# Shaping a nanobody against a DUF1987 protein

The starting design is a 120-residue nanobody set against a largely helical face of a DUF1987 domain-containing protein from Crocinitomix. All structures and effects on binding come from computation, not experiment.

Target sequence: MDVITEGSKRTPKIRADFDDGIIEISGISLPENAYDYFLPLHELLDNYITNPRERTTLNFKMEYLNTGSALSVRNLILKLNNKLPKGTLDVNWFYELDDIDILETGQELASLFDNCTFQYIEVDEF

Starting nanobody: QVQLVESGGGLVQAGGSLRLSCAASGSTFSPSAMGWYRQAPGKQREVVATSYSNGYIYYADSVKGRFTISRDNDKNTVDLQMNNLKPEDTADYYCRAVLLDGGGIEYYYWGQGTQVTVSS

Numbering runs sequentially along each chain and follows no antibody scheme. In the nanobody's first binding loop, CDR1, Ser32 hydrogen-bonds to target Asp36. In CDR2, Tyr52 lies against target Pro40 and Glu43, while Asn54, Tyr56 and Tyr58 cover target Ile4 and Thr5, on a strand, and nearby Leu44. In CDR3, Arg96 forms a salt bridge with target Glu43, and Val98 and Leu100 meet target Leu39.

## 1. S32T and Y52R

Binder Ser32 hydrogen-bonds to target Asp36, and binder Tyr52 to target Glu43. This variant is predicted to lose much of the starting affinity, and it has no reliable placement. Arginine could pair with glutamate, but may be a poor substitute for a ring lying against target Pro40.

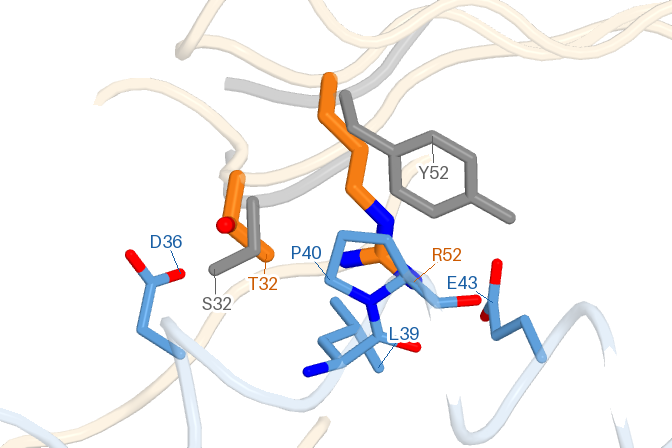
Y52R and S32T overlaid on the earlier pose, with old side chains gray, new ones orange, and target Asp36, Leu39, Pro40 and Glu43 blue. Each close-up shows one of several predicted models, with close polar atoms joined by dashes; the description keeps to bonds found in a majority of the models.

## 2. N54D, Y56S, L100Y and Y108R

In the binder, Asn54 bonds to target Thr5, Tyr56 covers target Ile4 and Leu44, Leu100 meets target Tyr35, Asp36 and Leu39, and Tyr108 grazes target Glu43. The prediction is a large regression from the starting design. With no dependable structure, the loss cannot be traced to one mutation.

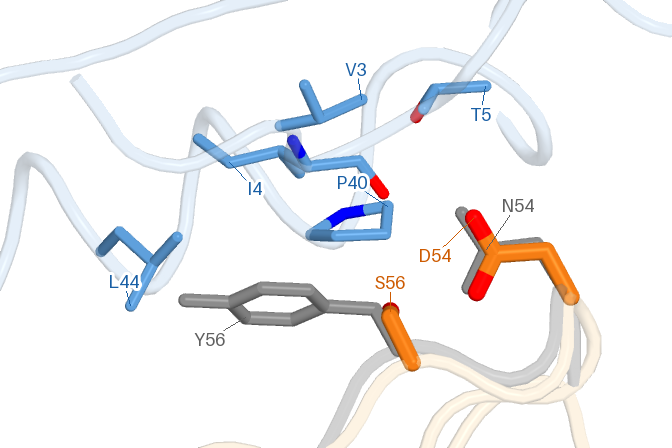
Y56S and N54D overlaid near target Ile4, Thr5 and Leu44.

## 3. E106I

Glu106, in CDR3, only brushes target Leu39. Given E106I, binding is expected to improve, making this the best design so far. Ile106 makes no lasting contact, and binder Leu100 leaves target Leu39, so the contacts do not explain the gain. Removing a negative charge near an acidic helix may help.

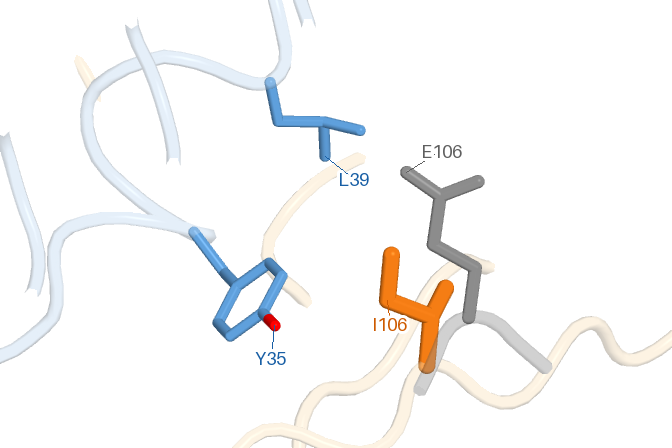
E106I beside target Tyr35 and Leu39.

## 4. A33M, Y52N, Y58Q and V98N

Consider these mutations on the E106I design. Binder Tyr52, Val98 and, marginally, Ala33 touch target Leu39, while binder Tyr58 rests on target Leu44. Together the changes greatly hurt predicted binding and leave the pose uncertain. Polar amides probably cover this nonpolar patch less well than rings and valine do.

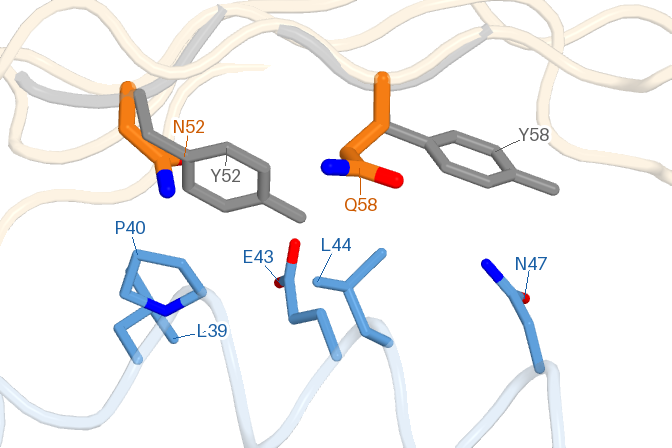
Y52N and Y58Q overlaid near target Leu39, Pro40, Glu43 and Leu44.

## 5. Y108I

Tyr108, in CDR3, makes glancing contact with target Glu43. The Y108I variant is predicted to lose affinity relative to the best design so far. Ile108 finds no steady partner, although binder Ile106 now reaches target Tyr35. The longer, polar-tipped tyrosine may better suit this acidic edge.

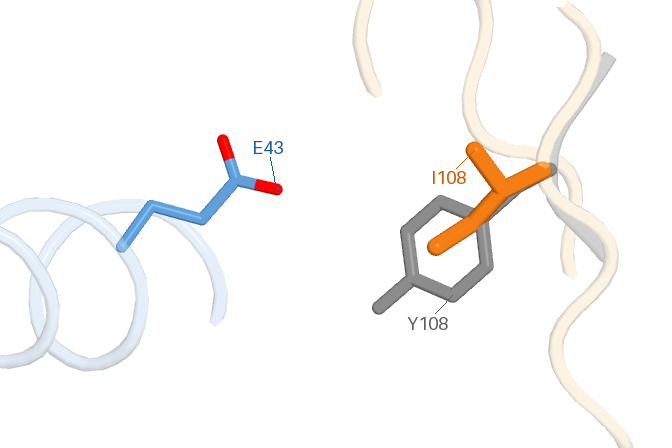
Y108I beside target Glu43.

## 6. P31L, Y56F, L100Y and Y108D

Binder Pro31 has no stable contact, Tyr56 covers target Ile4 and Leu44, Leu100 meets target Tyr35 and Asp36, and Tyr108 skims target Glu43. The computed result falls far below the E106I design, with no trustworthy pose. Repulsion between binder Asp108 and the acidic helix is one possible cause.

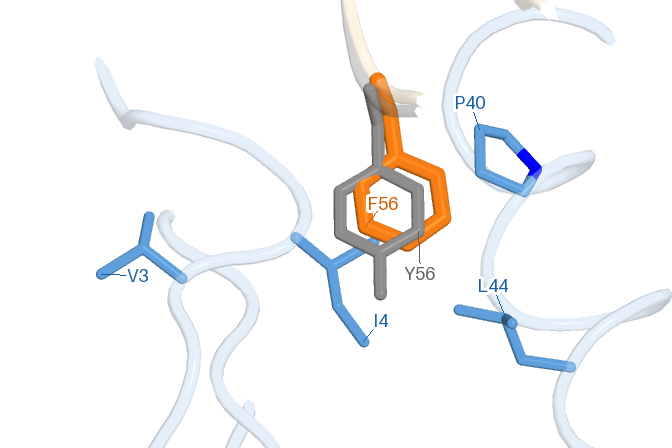
Y56F overlaid near target Ile4, Pro40 and Leu44.

## 7. Y56S

Here only binder Tyr56, which lies across target Ile4 and Leu44, changes. Binding is expected to be greatly diminished relative to the E106I design, and the nanobody cannot be reliably placed. Serine is probably too small to bridge these hydrophobic residues, a contact this design appears to depend on.

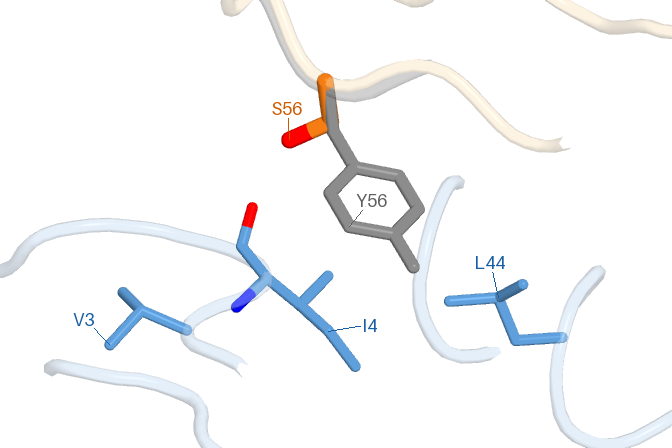
Y56S overlaid near target Val3, Ile4 and Leu44.

## 8. Y56K and R96K

Now take lysine in place of both the binder ring on target Ile4 and Leu44 and the arginine paired with target Glu43. The pair severely weakens modelled binding compared with the E106I design, and no clear pose emerges. Lysine keeps arginine's charge, but lacks its forked hydrogen-bonding group and tyrosine's flat face, and either loss could matter.

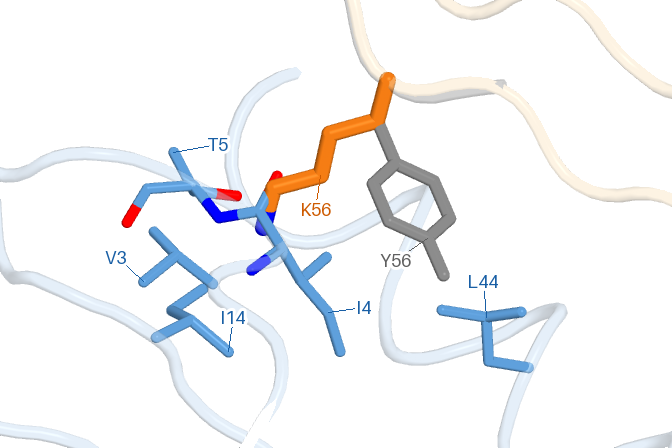
Y56K overlaid near target Ile4, Ile14 and Leu44.

## 9. Y52H and Y56I

Binder Tyr52 covers target Leu39, Pro40 and Glu43, and binder Tyr56 covers target Ile4 and Leu44. This variant is predicted to have far less affinity than the best design so far. Its placement is unresolved, but both replacements are shorter than tyrosine and may leave gaps.

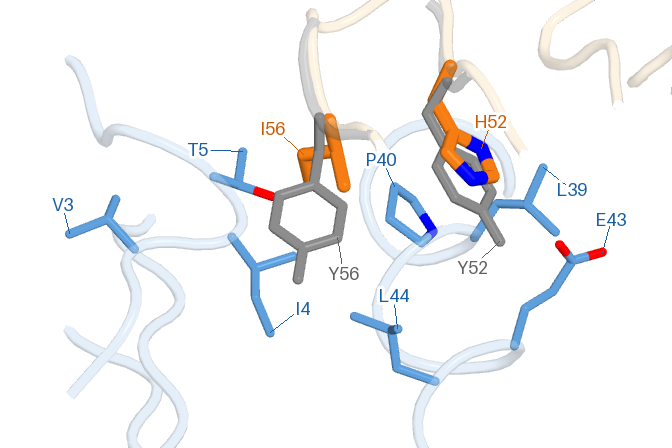
Y52H and Y56I overlaid near target Ile4, Leu39, Pro40, Glu43 and Leu44.

## 10. Y58I

Tyr58, in CDR2, rests on target Leu44. The prediction is a steep regression from the E106I design. Ile58 still touches that leucine, but binder Asn54 loses a hydrogen bond to the backbone of target Ile4, and binder Leu100 leaves target Asp36. The short, branched side chain may alter how the nanobody sits, even while preserving the local contact.

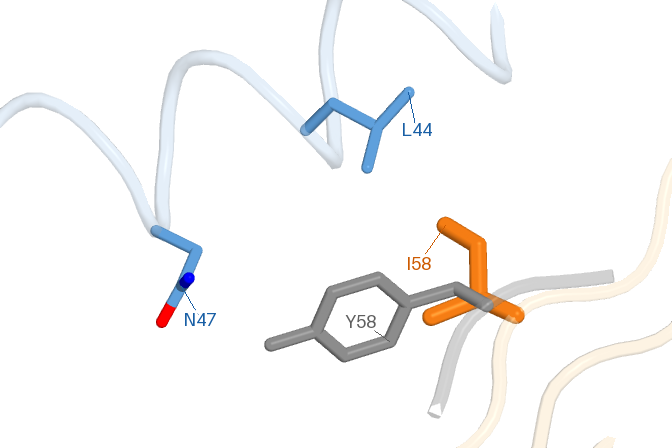
Y58I beside target Leu44 and Asn47.

## 11. A33E, Y52F, N54Y and Y58L

In the binder, Ala33 grazes target Leu39, Tyr52 bonds to target Glu43, Asn54 bonds to target Ile4 and Thr5, and Tyr58 meets target Leu44. Given these mutations, expected binding is much weaker than for the E106I design, with no settled pose. Lost hydrogen-bonding groups and an added negative charge are both plausible causes.

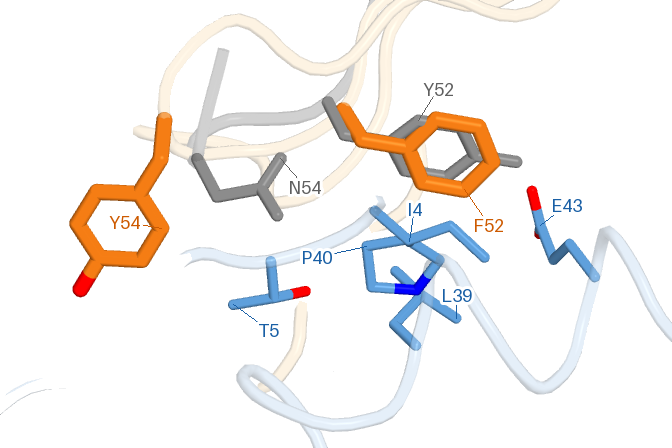
Y52F and N54Y overlaid near target Ile4, Thr5, Pro40 and Glu43.

## 12. Y58R and I106Y

Consider binder Tyr58, on target Leu44, together with binder Ile106, which lacks a steady partner. These mutations help predicted binding, and both are carried forward.

Arg58 keeps the contact with target Leu44, plausibly through its long hydrocarbon stem. Binder Tyr106 lies against target Tyr35 and Leu39 and hydrogen-bonds to the former's backbone. Binder Asn54 trades its bonds to the strand for one to the backbone of target Tyr37, and both it and binder Tyr56 now touch target Pro40. The new CDR3 contacts offer a likely explanation, though neither mutation is tested alone.

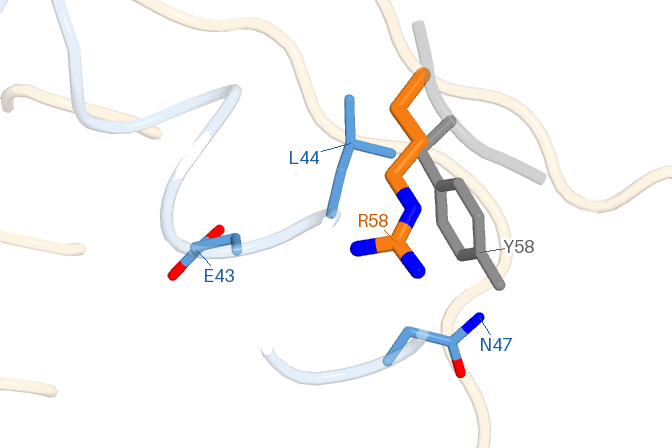
Y58R beside target Glu43, Leu44 and Asn47.

## 13. P31I, Y56S, L100E and Y106P

Binder Pro31 has no lasting contact, Tyr56 covers target Ile4, Pro40 and Leu44, Leu100 meets target Tyr35, and Tyr106 meets target Tyr35 and Leu39. The variant is predicted to gain affinity over variant 12 and becomes the best design so far.

The nanobody shifts. Its Ile31 and Ser56 make no steady contact, Glu100 lies against target Tyr35, and Pro106 sits on target Leu39 and His42. Binder Ser32 switches its hydrogen bond from target Asp36 to Tyr35, binder Asn54 releases target Tyr37 and Pro40, and binder Arg58 bonds to the backbone of target Ile4.

Y56S, so costly alone, is thus tolerated here, perhaps because Arg58 now holds the strand. No single mutation can be credited with the gain.

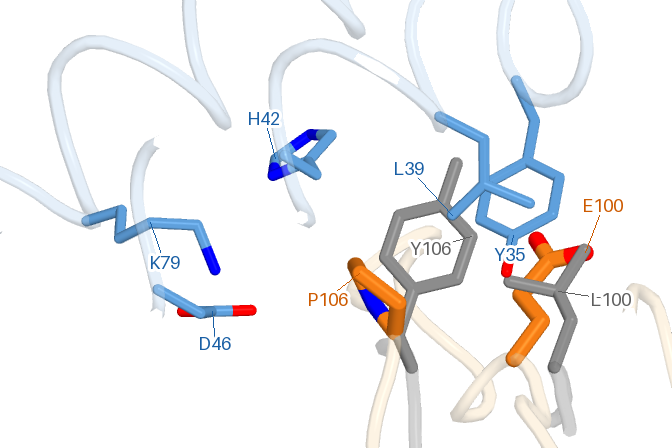
Y106P and L100E near target Tyr35, Leu39 and His42, with the old binder laid onto the new pose.

## 14. S32G and Y52F

Binder Ser32 touches and bonds to target Tyr35, while binder Tyr52 covers target Leu39 and Pro40 and bonds to Glu43. The computed outcome is a large regression from variant 13, without a reliable pose. Each mutation removes a hydroxyl, suggesting that at least one of these hydrogen bonds matters, although glycine may also loosen CDR1.

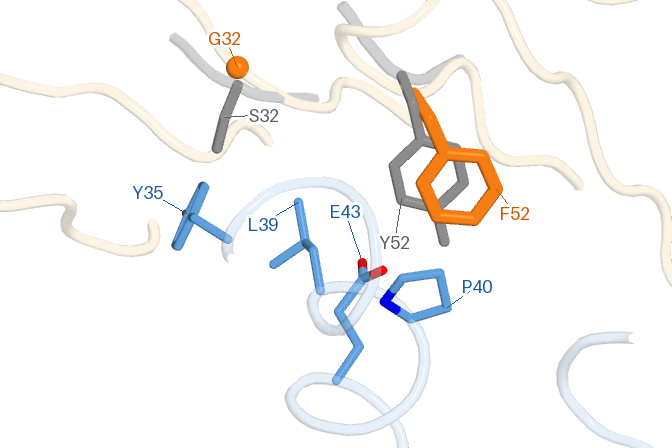
Y52F and S32G overlaid near target Tyr35, Leu39, Pro40 and Glu43.

## 15. N54L, R58D, G104P and Y108I

In the binder, Asn54 brushes target Asp36, and Gly104 skims target Tyr35, His42 and Asn75. Binder Arg58 bonds to target Ile4 and Thr5, and binder Tyr108 to target Asp46. Given these mutations, binding is expected to fall far below that of variant 13. The pose is uncertain, but Asp58 and Ile108 cannot donate the former side-chain hydrogen bonds, and proline may distort CDR3.

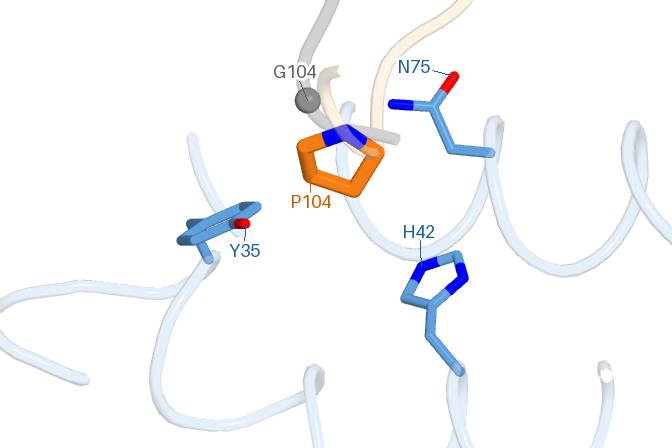
G104P beside target Tyr35, His42 and Asn75.

## What this target wants from a binder

Variant 13 is the best overall, with a confidently modelled interface and far better predicted binding than the start. It carries P31I, Y56S, Y58R, L100E and E106P.

Final nanobody: QVQLVESGGGLVQAGGSLRLSCAASGSTFSISAMGWYRQAPGKQREVVATSYSNGSIRYADSVKGRFTISRDNDKNTVDLQMNNLKPEDTADYYCRAVLEDGGGIPYYYWGQGTQVTVSS

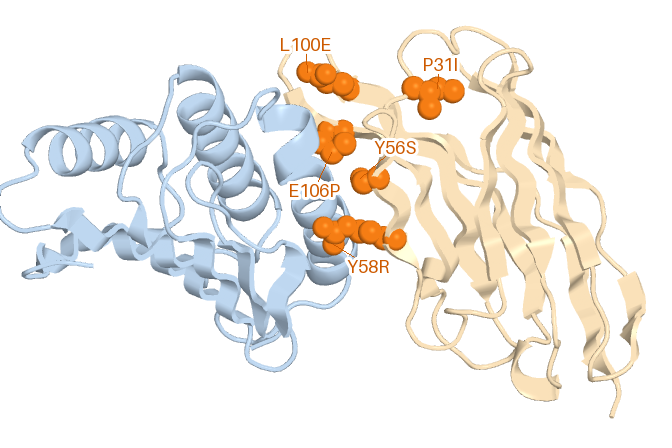
The final complex, with the target pale blue, the binder pale orange and side chains that differ from the start as orange spheres.

The predictions favor nonpolar cover for target Leu39 and Pro40, supplied by the ring of binder Tyr52 and the compact Val98 and Pro106. Around this center they favor hydrogen-bond donors: binder Tyr52 and the positive Arg96 for target Glu43, Tyr108 for target Asp46, a small Ser32 for target Tyr35, and a long Arg58 for target Ile4 and Thr5. CDR3 completes the interface, with Glu100 against target Tyr35, and Ile105 and the Gly103 backbone at target Asn75.

They disfavor isoleucine at binder positions 58 and 108, and every variant replacing Tyr52, though that residue is never changed alone. Binder position 56 depends on context: the predictions favor keeping its ring while it covers target Ile4 and Leu44, and accept serine in the shifted pose, where Arg58 reaches the strand.